Tuning a nanobody against a Chryseobacterium NIPSNAP family protein

A surface that mixes greasy side chains, charges of both signs and exposed backbone poses a chemical problem: a binder must cover the nonpolar parts while giving any polar group it buries a partner to replace water. The site on this target, a NIPSNAP family protein from Chryseobacterium, is such a surface, built from helices, strands and loops. All the structures and binding effects here come from computation rather than experiment.

Target sequence, possibly a single domain: MYEIPKENKQVFLDRFRDHALRIMKKYGFTIVSIWESEFKDKTEFVYLLEWKDEATMKTAWEGFMADQEWKEIKARTARQYGNFVNEIEDRTLKLTGFSPEKKLLK

Starting nanobody: QVQLQESGGGLVQAGGSLRLSCAASGRTSRIKSVGWFRQAPGKEREFVATVVLFPDLKVYADFVKGRFTLSRDNAKNMVYLQMNSLKPEDTAVYYCGAARDPVFDDDEVLYDYWGQGTQVTVSS

A model of the two together, with the target as the first chain:
């Protein structure tokens, strides 16, 4: 989950839509869904990933974060707009046996 | 608001060791990466190492060659740089930087908060 200042919302969303999604798929990310929410003067941006195990997740994040195209895009947006992500929250979730859906995709 | 304070610098003989500490205070839940940079007199600031706190990924500059190791104590909001086999060319002011967005890179523009630096001097 990302907390973004309202004035930088569109820059963040455009970067994610146009670049991050494509590059993440290159490194084997499985994105279940993407949401945004407005609360008070803040935009929250949330996406849910599905992983086989922690080692697969770590390898994928390492590849994505090291990707040269992604690094250049992040540096370019930082130079032009500053660093505009206020807060990030990461959580590892475990699907319960009583969940209505036993499988997150399809 | 995040404040960073380096400590652990000093004078050491070549071949010796030092452990630098970066203490974070304030809204430390915002910190997603902590990096170390150094600057010798008359030189540009140089990347040393960084850790992405989740999922715990570390990157080291090539000149480190296994001599320096990052570690951390999450309960104390501390990141450490263990420096072994120190050389006179390691003499510099060492700075820690912290980023609100994960940084897996040597680009200092991506760090939001900086400490004031700690001097490391390695005598021959």
């Amino acid at each position: 989950m990302y907390e973004i200042p309202k004035e930088n919302k569109q820059v963040f969303l455009d970067r994610f839509r146009d670049h991050a999604l494509r590059i993440m798929k290159k490194y084997g990310f499985t994105i279940v869904s993407i949401w945004e929410s407005e609360f008070k003067d803040k935009t929250e941006f949330v996406y849910l990933l599905e992983w086989k195990d922690e080692a697969t997740m770590k390898t994928a994040w390492e590849g994505f974060m090291a990707d040269q195209e992604w690094k250049e895009i992040k540096a370019r947006t930082a130079r032009q707009y500053g660093n505009f992500v206020n807060e990030i929250e990461d959580r590892t979730l475990k699907l319960t046996g009583f969940s209505p859906e036993k499988k997150l995709l399809k | 608001q995040v404040q960073l304070q380096e400590s652990g610098g000093g004078l050491v003989q070549a071949g010796g060791s030092l452990r630098l500490s970066c203490a974070a205070s304030g809204r430390t839940s915002r910190i997603k990466s902590v990096g170390w940079f150094r600057q010798a007199p008359g030189k540009e600031r140089e990347f040393v190492a960084t850790v992405v706190l989740f999922p715990d990924l570390k990157v080291y500059a090539d000149f480190v060659k296994g001599r320096f190791t990052l570690s951390r104590d999450n309960a104390k909001n501390m990141v450490y740089l263990q420096m072994n086999s120190l050389k006179p060319e390691d003499t510099a002011v060492y700075y820690c930087g912290a980023a609100r967005d994960p940084v897996f890179d040597d680009d200092e523009v991506l760090y939001d908060y900086w400490g004031q630096g700690t001097q490391v001097t390695v005598s021959s």

Residues are numbered sequentially along each chain, without an antibody numbering scheme. At the start, the binder's CDR1 meets target Glu87 and Ile88, CDR2 lies against the helical stretch from Met57 to Met65, and CDR3 reaches from that helix to Asn83, Val85 and their neighbors. Each mutant carries two binder mutations and is compared with the baseline, the best design so far.

1. Phe54→Leu and Arg100→Leu in the binder: likely a far poorer binder than the baseline. In CDR2, Phe54 rests against target Met57 and Asp90. In CDR3, Arg100 hydrogen-bonds to the backbone of target Asn83 and Val85. Leucine offers less surface than the first and lacks the side-chain hydrogen-bond donors of the second. The mutant cannot be placed reliably on the target, so its contacts are unknown.

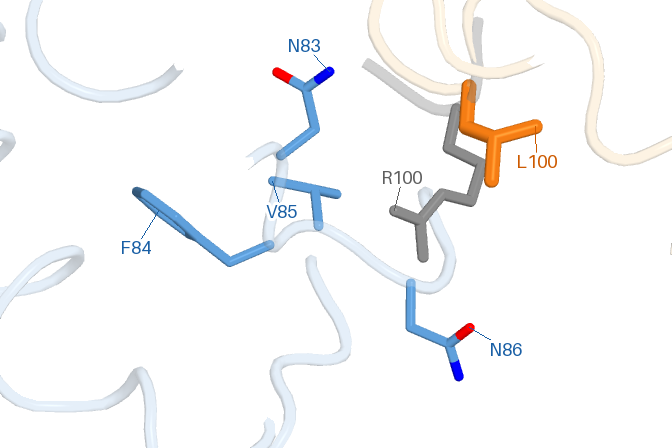
Arg100→Leu beside target Asn83, Val85 and Asn86, with the old side chain in gray, the new one in orange and target residues in blue. Throughout, dashed lines are the polar contacts of just the one model drawn; the text counts only contacts that most of the models share.

2. Here's the takeaway for Arg100→Tyr with Leu110→Tyr: predicted binding deteriorates. Both CDR3 positions hydrogen-bond to target Asn83, Leu110 through its own backbone. Tyrosine keeps that backbone, but two stiff rings may fit this loop poorly. With no trustworthy model of the complex, that remains a guess.

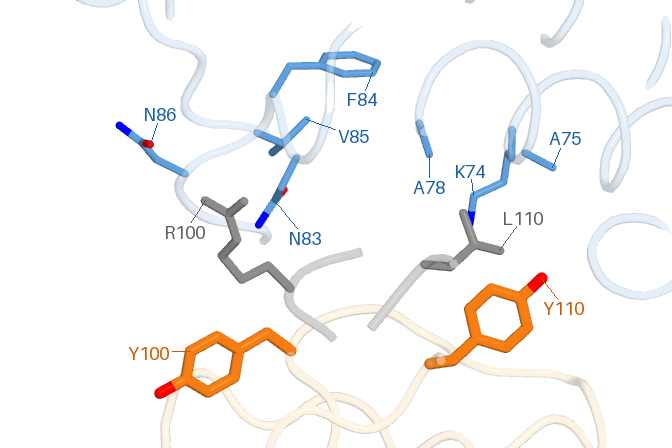
Arg100→Tyr and Leu110→Tyr near target Lys74, Ala78, Asn83 and Val85.

3. Under Arg27→Asn and Asp101→Trp, predicted binding is severely impaired. Arg27 in CDR1 forms a salt bridge with target Glu87, while Asp101 in CDR3 pairs with target Arg15 and Lys74. Neutral replacements cannot keep these charge pairs, a plausible cost, although the mutant's position on the target is unresolved.

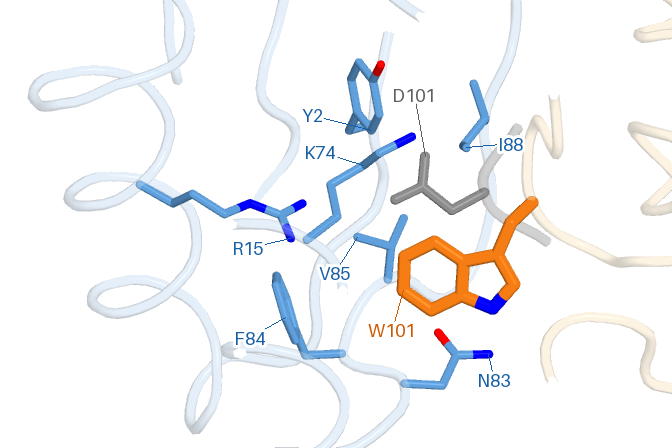
Asp101→Trp among target Arg15, Lys74, Val85 and Ile88.

4. The short version for Lys32→Leu with Leu110→Ser: likely much worse binding. Lys32 in CDR1 both leans on target Ile88 and hydrogen-bonds to its backbone, whereas a leucine side chain could only do the former. Serine strips nonpolar bulk from position 110. No dependable complex emerges to show which matters.

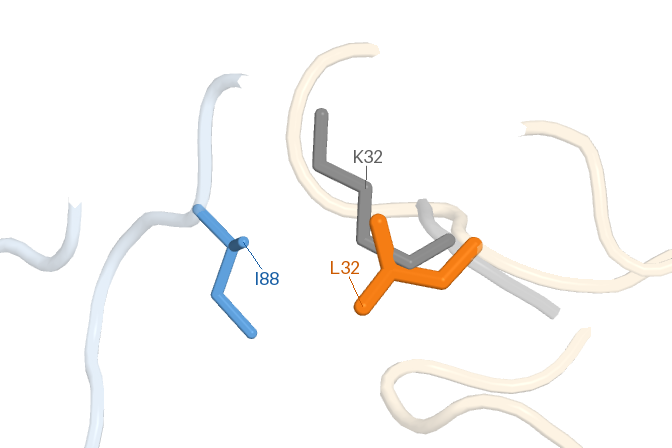
Lys32→Leu next to target Ile88.

5. Probably, Phe104→Thr and Asp107→Gln leave the binder holding the target more tightly. In CDR3, Phe104 lies across target Glu62, Met65 and Ala66; the smaller threonine still touches Met65 and adds a hydrogen bond to its backbone. Asp107 only grazes target Ala75 and Arg79, while the longer glutamine hydrogen-bonds to Arg79. Either new bond could help, and this mutant becomes the baseline.

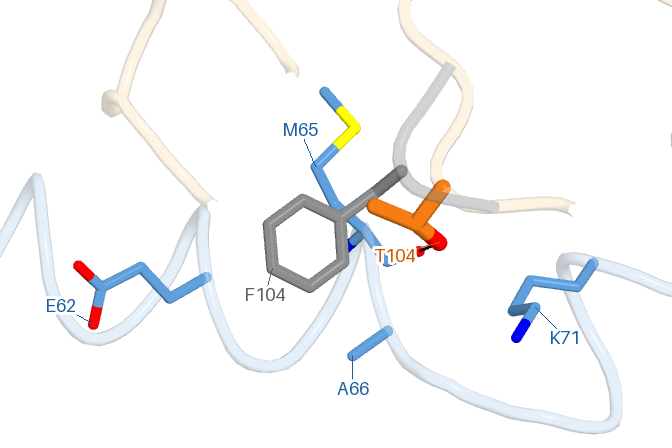
Phe104→Thr against target Glu62, Met65 and Ala66.

6. If the binder undergoes Lys32→Arg and Val109→Glu, its complex with the target is expected to form less readily. Arg32 reproduces the lysine's contacts with target Ile88. In CDR3, Glu109 exchanges valine's packing against target Ala78 and Arg79 for a salt bridge with Arg79. Meanwhile, binder Gln107 loses its bond to Arg79 and binder Arg30 its bridge to target Glu87. A new charge pair apparently need not repay the contacts lost around it.

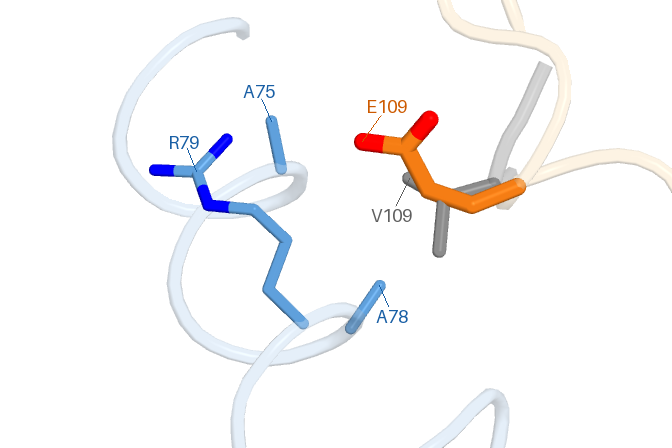
Val109→Glu beside target Ala75, Ala78 and Arg79.

7. Pro102→Arg and Thr104→Gly in the binder: likely a better binder than the baseline. Pro102 in CDR3 sits against target Met65 and Ile88. Arginine lays its long side chain along target Trp61 and Met65, hydrogen-bonds to Tyr2 and forms a salt bridge with Asp90, keeping the backbone bond to Lys74. Its nonpolar stem and charged tip thus both find partners. Gly104 gives up threonine's contacts but may let the loop adjust. Both mutations are carried forward.

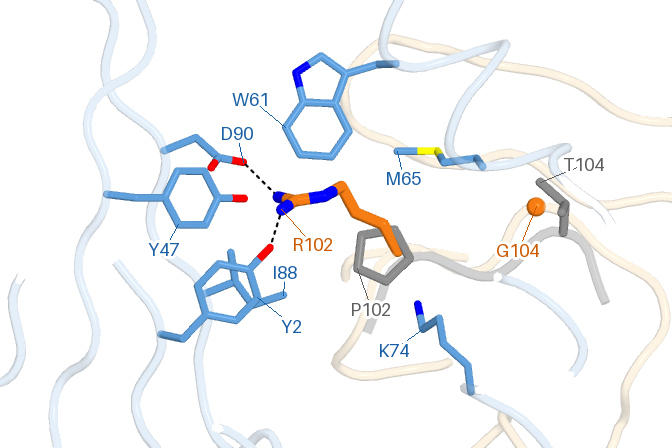
Pro102→Arg and Thr104→Gly near target Tyr2, Trp61, Met65 and Asp90.

8. Here's the takeaway for Arg102→Ser with Leu110→Tyr: predicted binding deteriorates sharply. Serine is too short to span target Trp61, Tyr2 and Asp90 as arginine does, and tyrosine adds bulk where Leu110 now meets target Lys74. Either could be responsible, since the modelled arrangement is too uncertain to read.

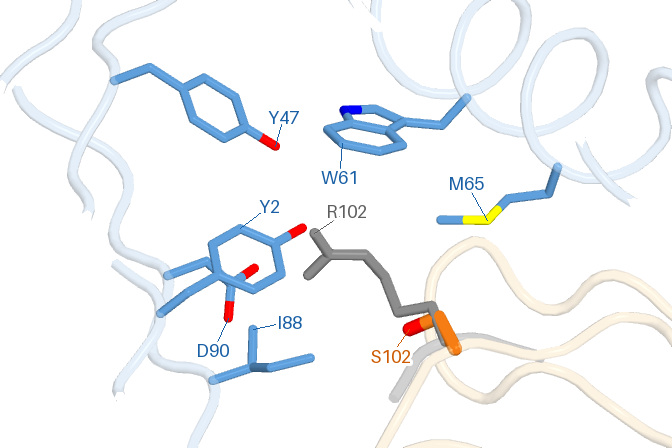
Arg102→Ser near target Tyr2, Trp61, Met65 and Asp90.

9. With Leu57→Phe and Asp101→Arg, modelled binding is heavily impaired. In CDR2, Phe57 covers target Glu62 and Met65 just as leucine does. Asp101, which in this baseline rests on target Ile88, becomes an arginine that hydrogen-bonds to target Asn83 but brings positive charge close to Arg15. Binder Arg102 also loses its bond to target Tyr2. Charge repulsion is a reasonable suspect.

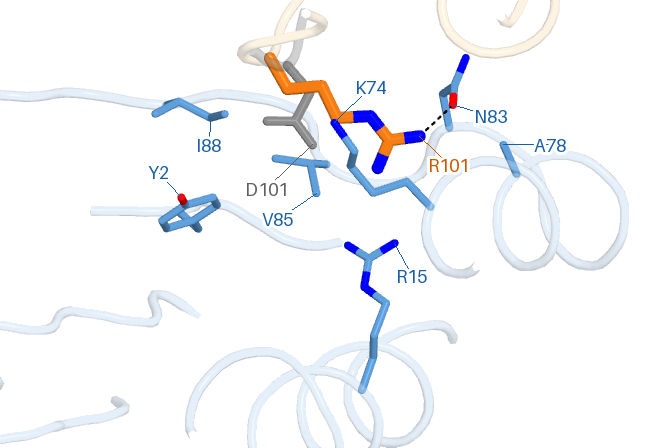
Asp101→Arg among target Arg15, Lys74, Asn83 and Ile88.

10. The short version for Arg30→Leu with Gln107→Asp: likely better binding. In CDR1, Leu30 simply packs against target Glu87, giving up arginine's salt bridge there and its hydrogen bond to the Asn86 backbone. Gln107, by now just resting on target Ala75, reverts to aspartate and forms a salt bridge with Arg79. Binder Asp105 also pairs with target Lys71, so an acidic stretch of CDR3 engages basic helical residues, which may explain the gain. The starting design's Asp107 made no such bridge, a reminder that contacts depend on context. This is the new baseline.

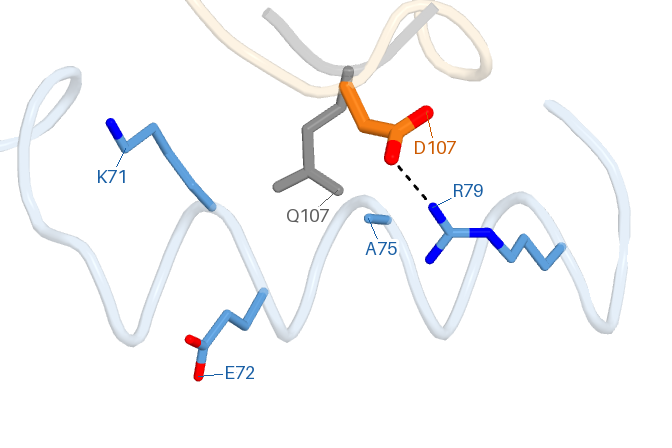
Gln107→Asp beside target Lys71, Ala75 and Arg79.

11. Probably, Leu30→Arg and Arg102→Phe leave the binder holding the target far less tightly. Arg30 regains its salt bridge with target Glu87. Phe102 touches target Met65 and Ile88 but cannot replace arginine's polar links to Tyr2 and Asp90. Binder Asp105 and Asp106 also lose their bridges to target Lys71 and Lys74. The restored CDR1 charge pair seems unable to offset these CDR3 losses.

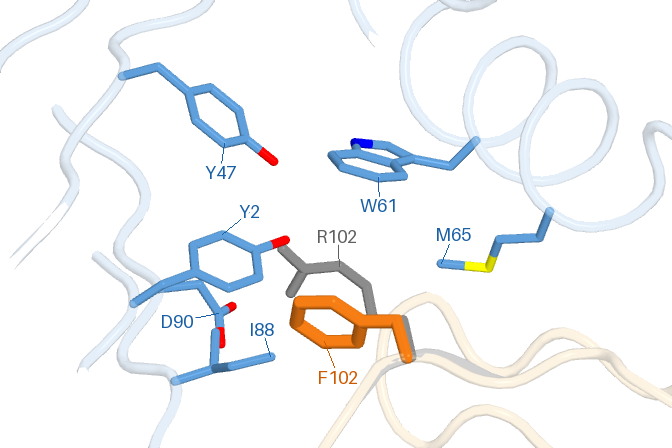
Arg102→Phe near target Tyr2, Met65, Ile88 and Asp90.

12. If the binder undergoes Arg102→Trp and Asp106→Glu, the complex is predicted to form less readily. Tryptophan spreads over target Trp61, Met65, Ile88 and Asp90, but without the Tyr2 hydrogen bond or Asp90 salt bridge. Lengthening the acid at 106 moves its bridge from target Lys74 to Lys71. Broader packing appears not to substitute for well-matched polar contacts.

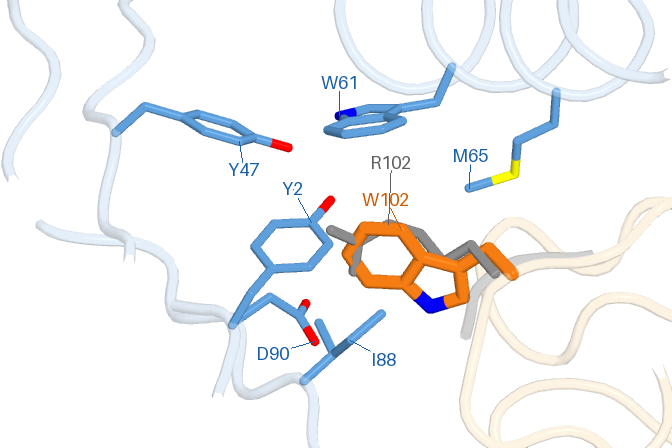
Arg102→Trp near target Trp61, Met65, Ile88 and Asp90.

13. Asp101→Met and Val109→Asp in the binder: likely a much poorer binder than the baseline. Methionine keeps aspartate's contact with target Ile88, though not its charge. Val109 nestles against target Ala75, Ala78 and Arg79, with a backbone bond to Asn83; aspartate hardly reaches this patch. Together with the Glu109 mutant, this suggests that the alanine-lined surface suits a nonpolar partner despite the nearby arginine.

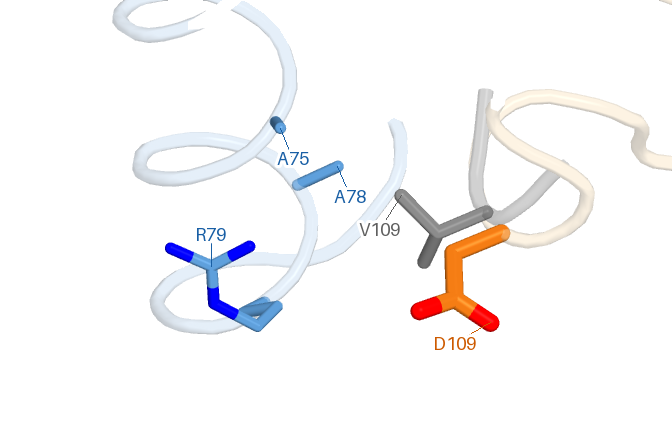
Val109→Asp beside target Ala75, Ala78 and Arg79.

14. Here's the takeaway for Asp56→Val with Asp107→Leu: computed binding deteriorates. Asp56 in CDR2 only brushes target Lys58, and valine makes no lasting contact. Leu107 forfeits the salt bridge to target Arg79 and merely skims Lys71 and Ala75, while binder Asp106 loses its bridge to target Lys74. Weaker charge pairing along the helix is a plausible cause.

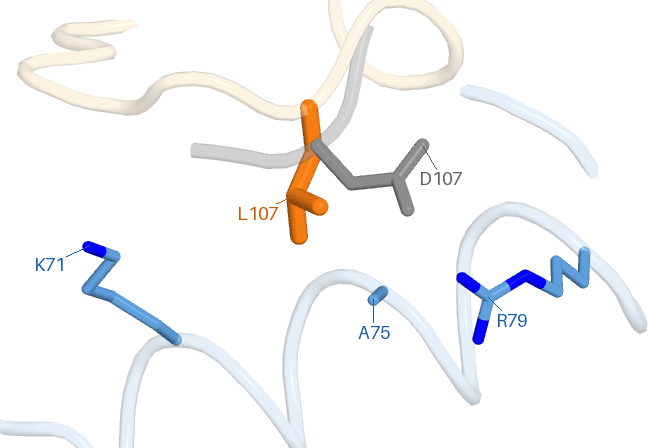
Asp107→Leu near target Lys71, Ala75 and Arg79.

15. Under Arg100→Met and Gly104→Leu, predicted binding is strongly impaired. Methionine is long and flexible like arginine, but its side chain donates no hydrogen bonds, so the links to target Asn83, Val85 and Asn86 vanish. Leu104 packs on target Met65, which glycine scarcely meets, yet binder Asp105 and Asp106 lose their lysine salt bridges. The added nonpolar contact seems a poor exchange.

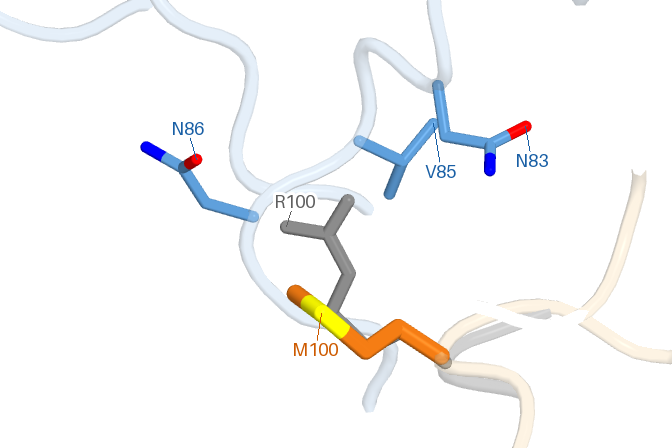
Arg100→Met beside target Asn83, Val85 and Asn86.

16. The short version for Arg102→Phe with Asp112→Tyr: likely far worse binding. Phe102 again meets target Met65 and Ile88 while leaving Tyr2 and Asp90 without arginine's bonds. Later in CDR3, Tyr112 still touches target Asn83 but drops aspartate's hydrogen bond to it. Both mutations remove polar links, so they may share the cost.

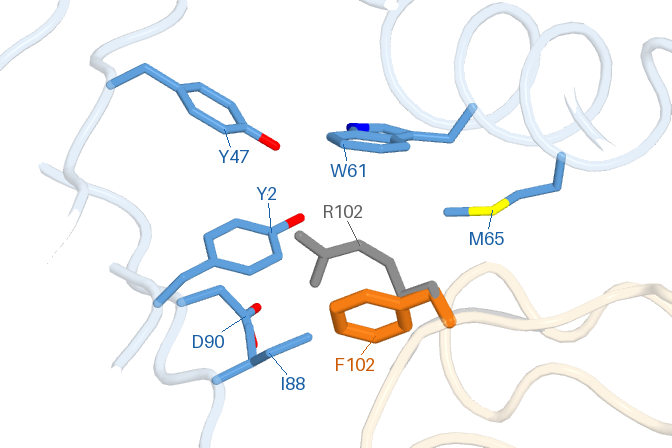
Arg102→Phe among target Tyr2, Trp61, Met65 and Asp90.

17. Probably, Arg102→Trp and Asp106→Gln leave the binder gripping the target much less tightly. Tryptophan packs as it did before, while neutral Gln106 loses aspartate's contact with target Lys71 and its bridge to Lys74. The earlier Trp102 mutant, with glutamate at 106, suffers a smaller predicted loss. Because the two differ only there, the comparison points to a benefit from negative charge at 106.

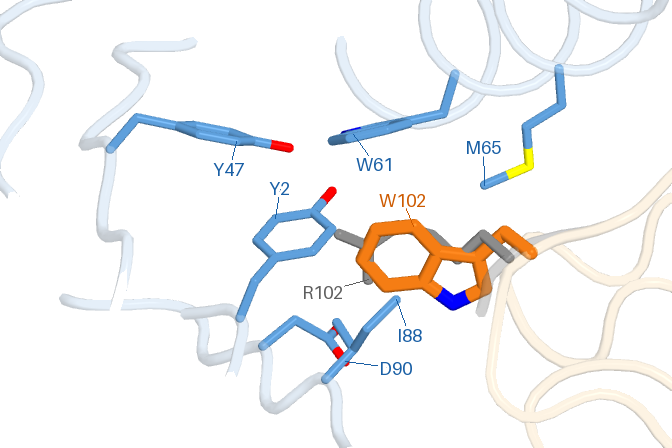
Arg102→Trp among target Tyr2, Trp61, Ile88 and Asp90.

18. If the binder undergoes Arg100→Leu and Asp107→Tyr, the complex is expected to form less readily. Leu100 keeps touching target Asn86 but loses arginine's hydrogen bonds. Tyr107 trades the bridge to target Arg79 for a hydrogen bond to Gln68 and packing against Lys71 and Ala75. These new contacts may soften the loss without covering it.

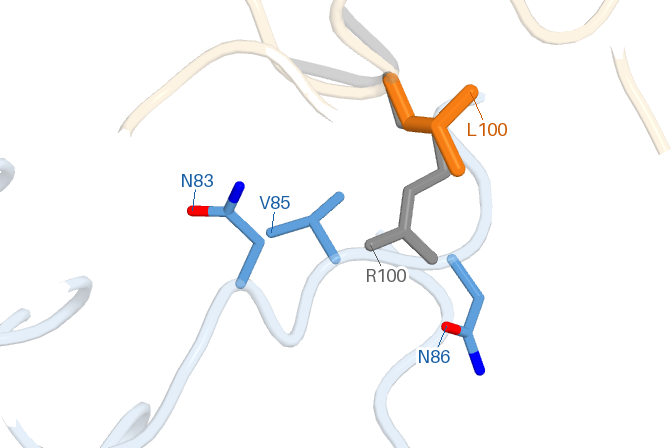
Arg100→Leu next to target Asn83, Val85 and Asn86.

19. Arg100→Gly and Tyr111→Leu in the binder: likely a far poorer binder than the baseline. Glycine removes the whole side chain that bonds to target Asn83, Val85 and Asn86. Tyr111 in CDR3 has only a glancing contact with Asn83, though it might support the loop's shape. No credible binding geometry is found, so the causes stay uncertain.

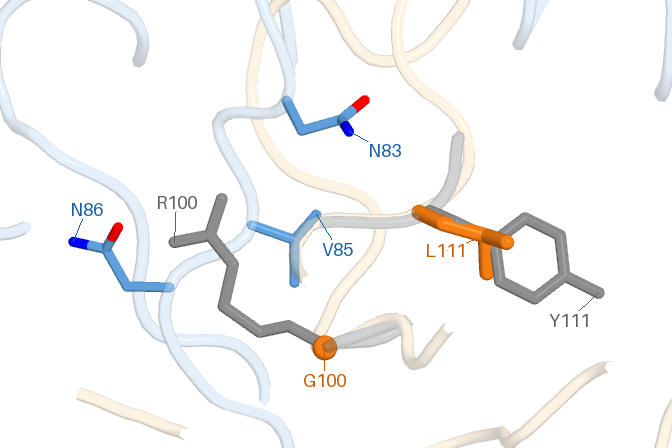
Arg100→Gly and Tyr111→Leu, with the mutant laid onto the earlier design's pose near target Asn83, Val85 and Asn86.

The best design overall is mutant 10: QVQLQESGGGLVQAGGSLRLSCAASGRTSLIKSVGWFRQAPGKEREFVATVVLFPDLKVYADFVKGRFTLSRDNAKNMVYLQMNSLKPEDTAVYYCGAARDRVGDDDEVLYDYWGQGTQVTVSS

It differs from the start by Arg30→Leu, Pro102→Arg and Phe104→Gly, position 107 having returned to aspartate. It is predicted to bind far better than the starting nanobody, and its modelled interface carries moderate confidence.

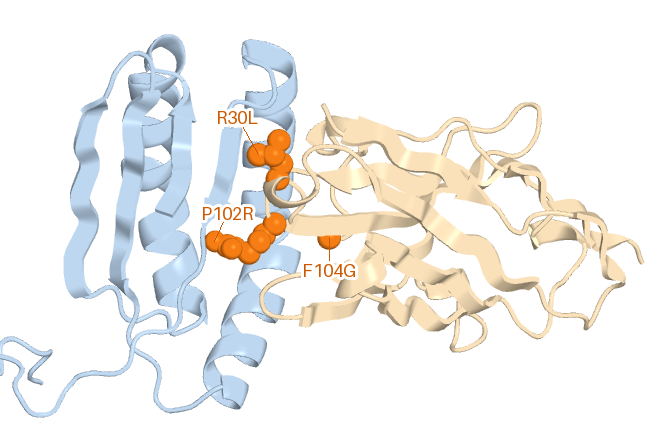
The whole final complex, with the target in pale blue, the binder in pale orange and the side chains that differ from the start as orange spheres.

What does this target want? Because mutations came in pairs, most single-position lessons are inferences, but the predictions favor an interface carried by CDR3. They favor arginine at binder position 100, donating hydrogen bonds around target Asn83 to Asn86, and arginine at 102, crossing target Trp61 and Met65 to reach Tyr2 and Asp90. They favor acids at 105 to 107 facing target Lys71, Lys74 and Arg79, a small residue at 104, and nonpolar Val109 and Leu110 against target Ala75 and Ala78. Binder Lys32 and Asp112 supply further hydrogen bonds, Leu30 can do without a salt bridge, and CDR2 contributes nonpolar packing through Val52, Phe54, Pro55 and Leu57. The predictions argue against replacing either CDR3 arginine with a ring or an aliphatic side chain, putting positive charge at 101 near target Arg15, placing an acid at 109, or neutralizing the acids at 106 and 107.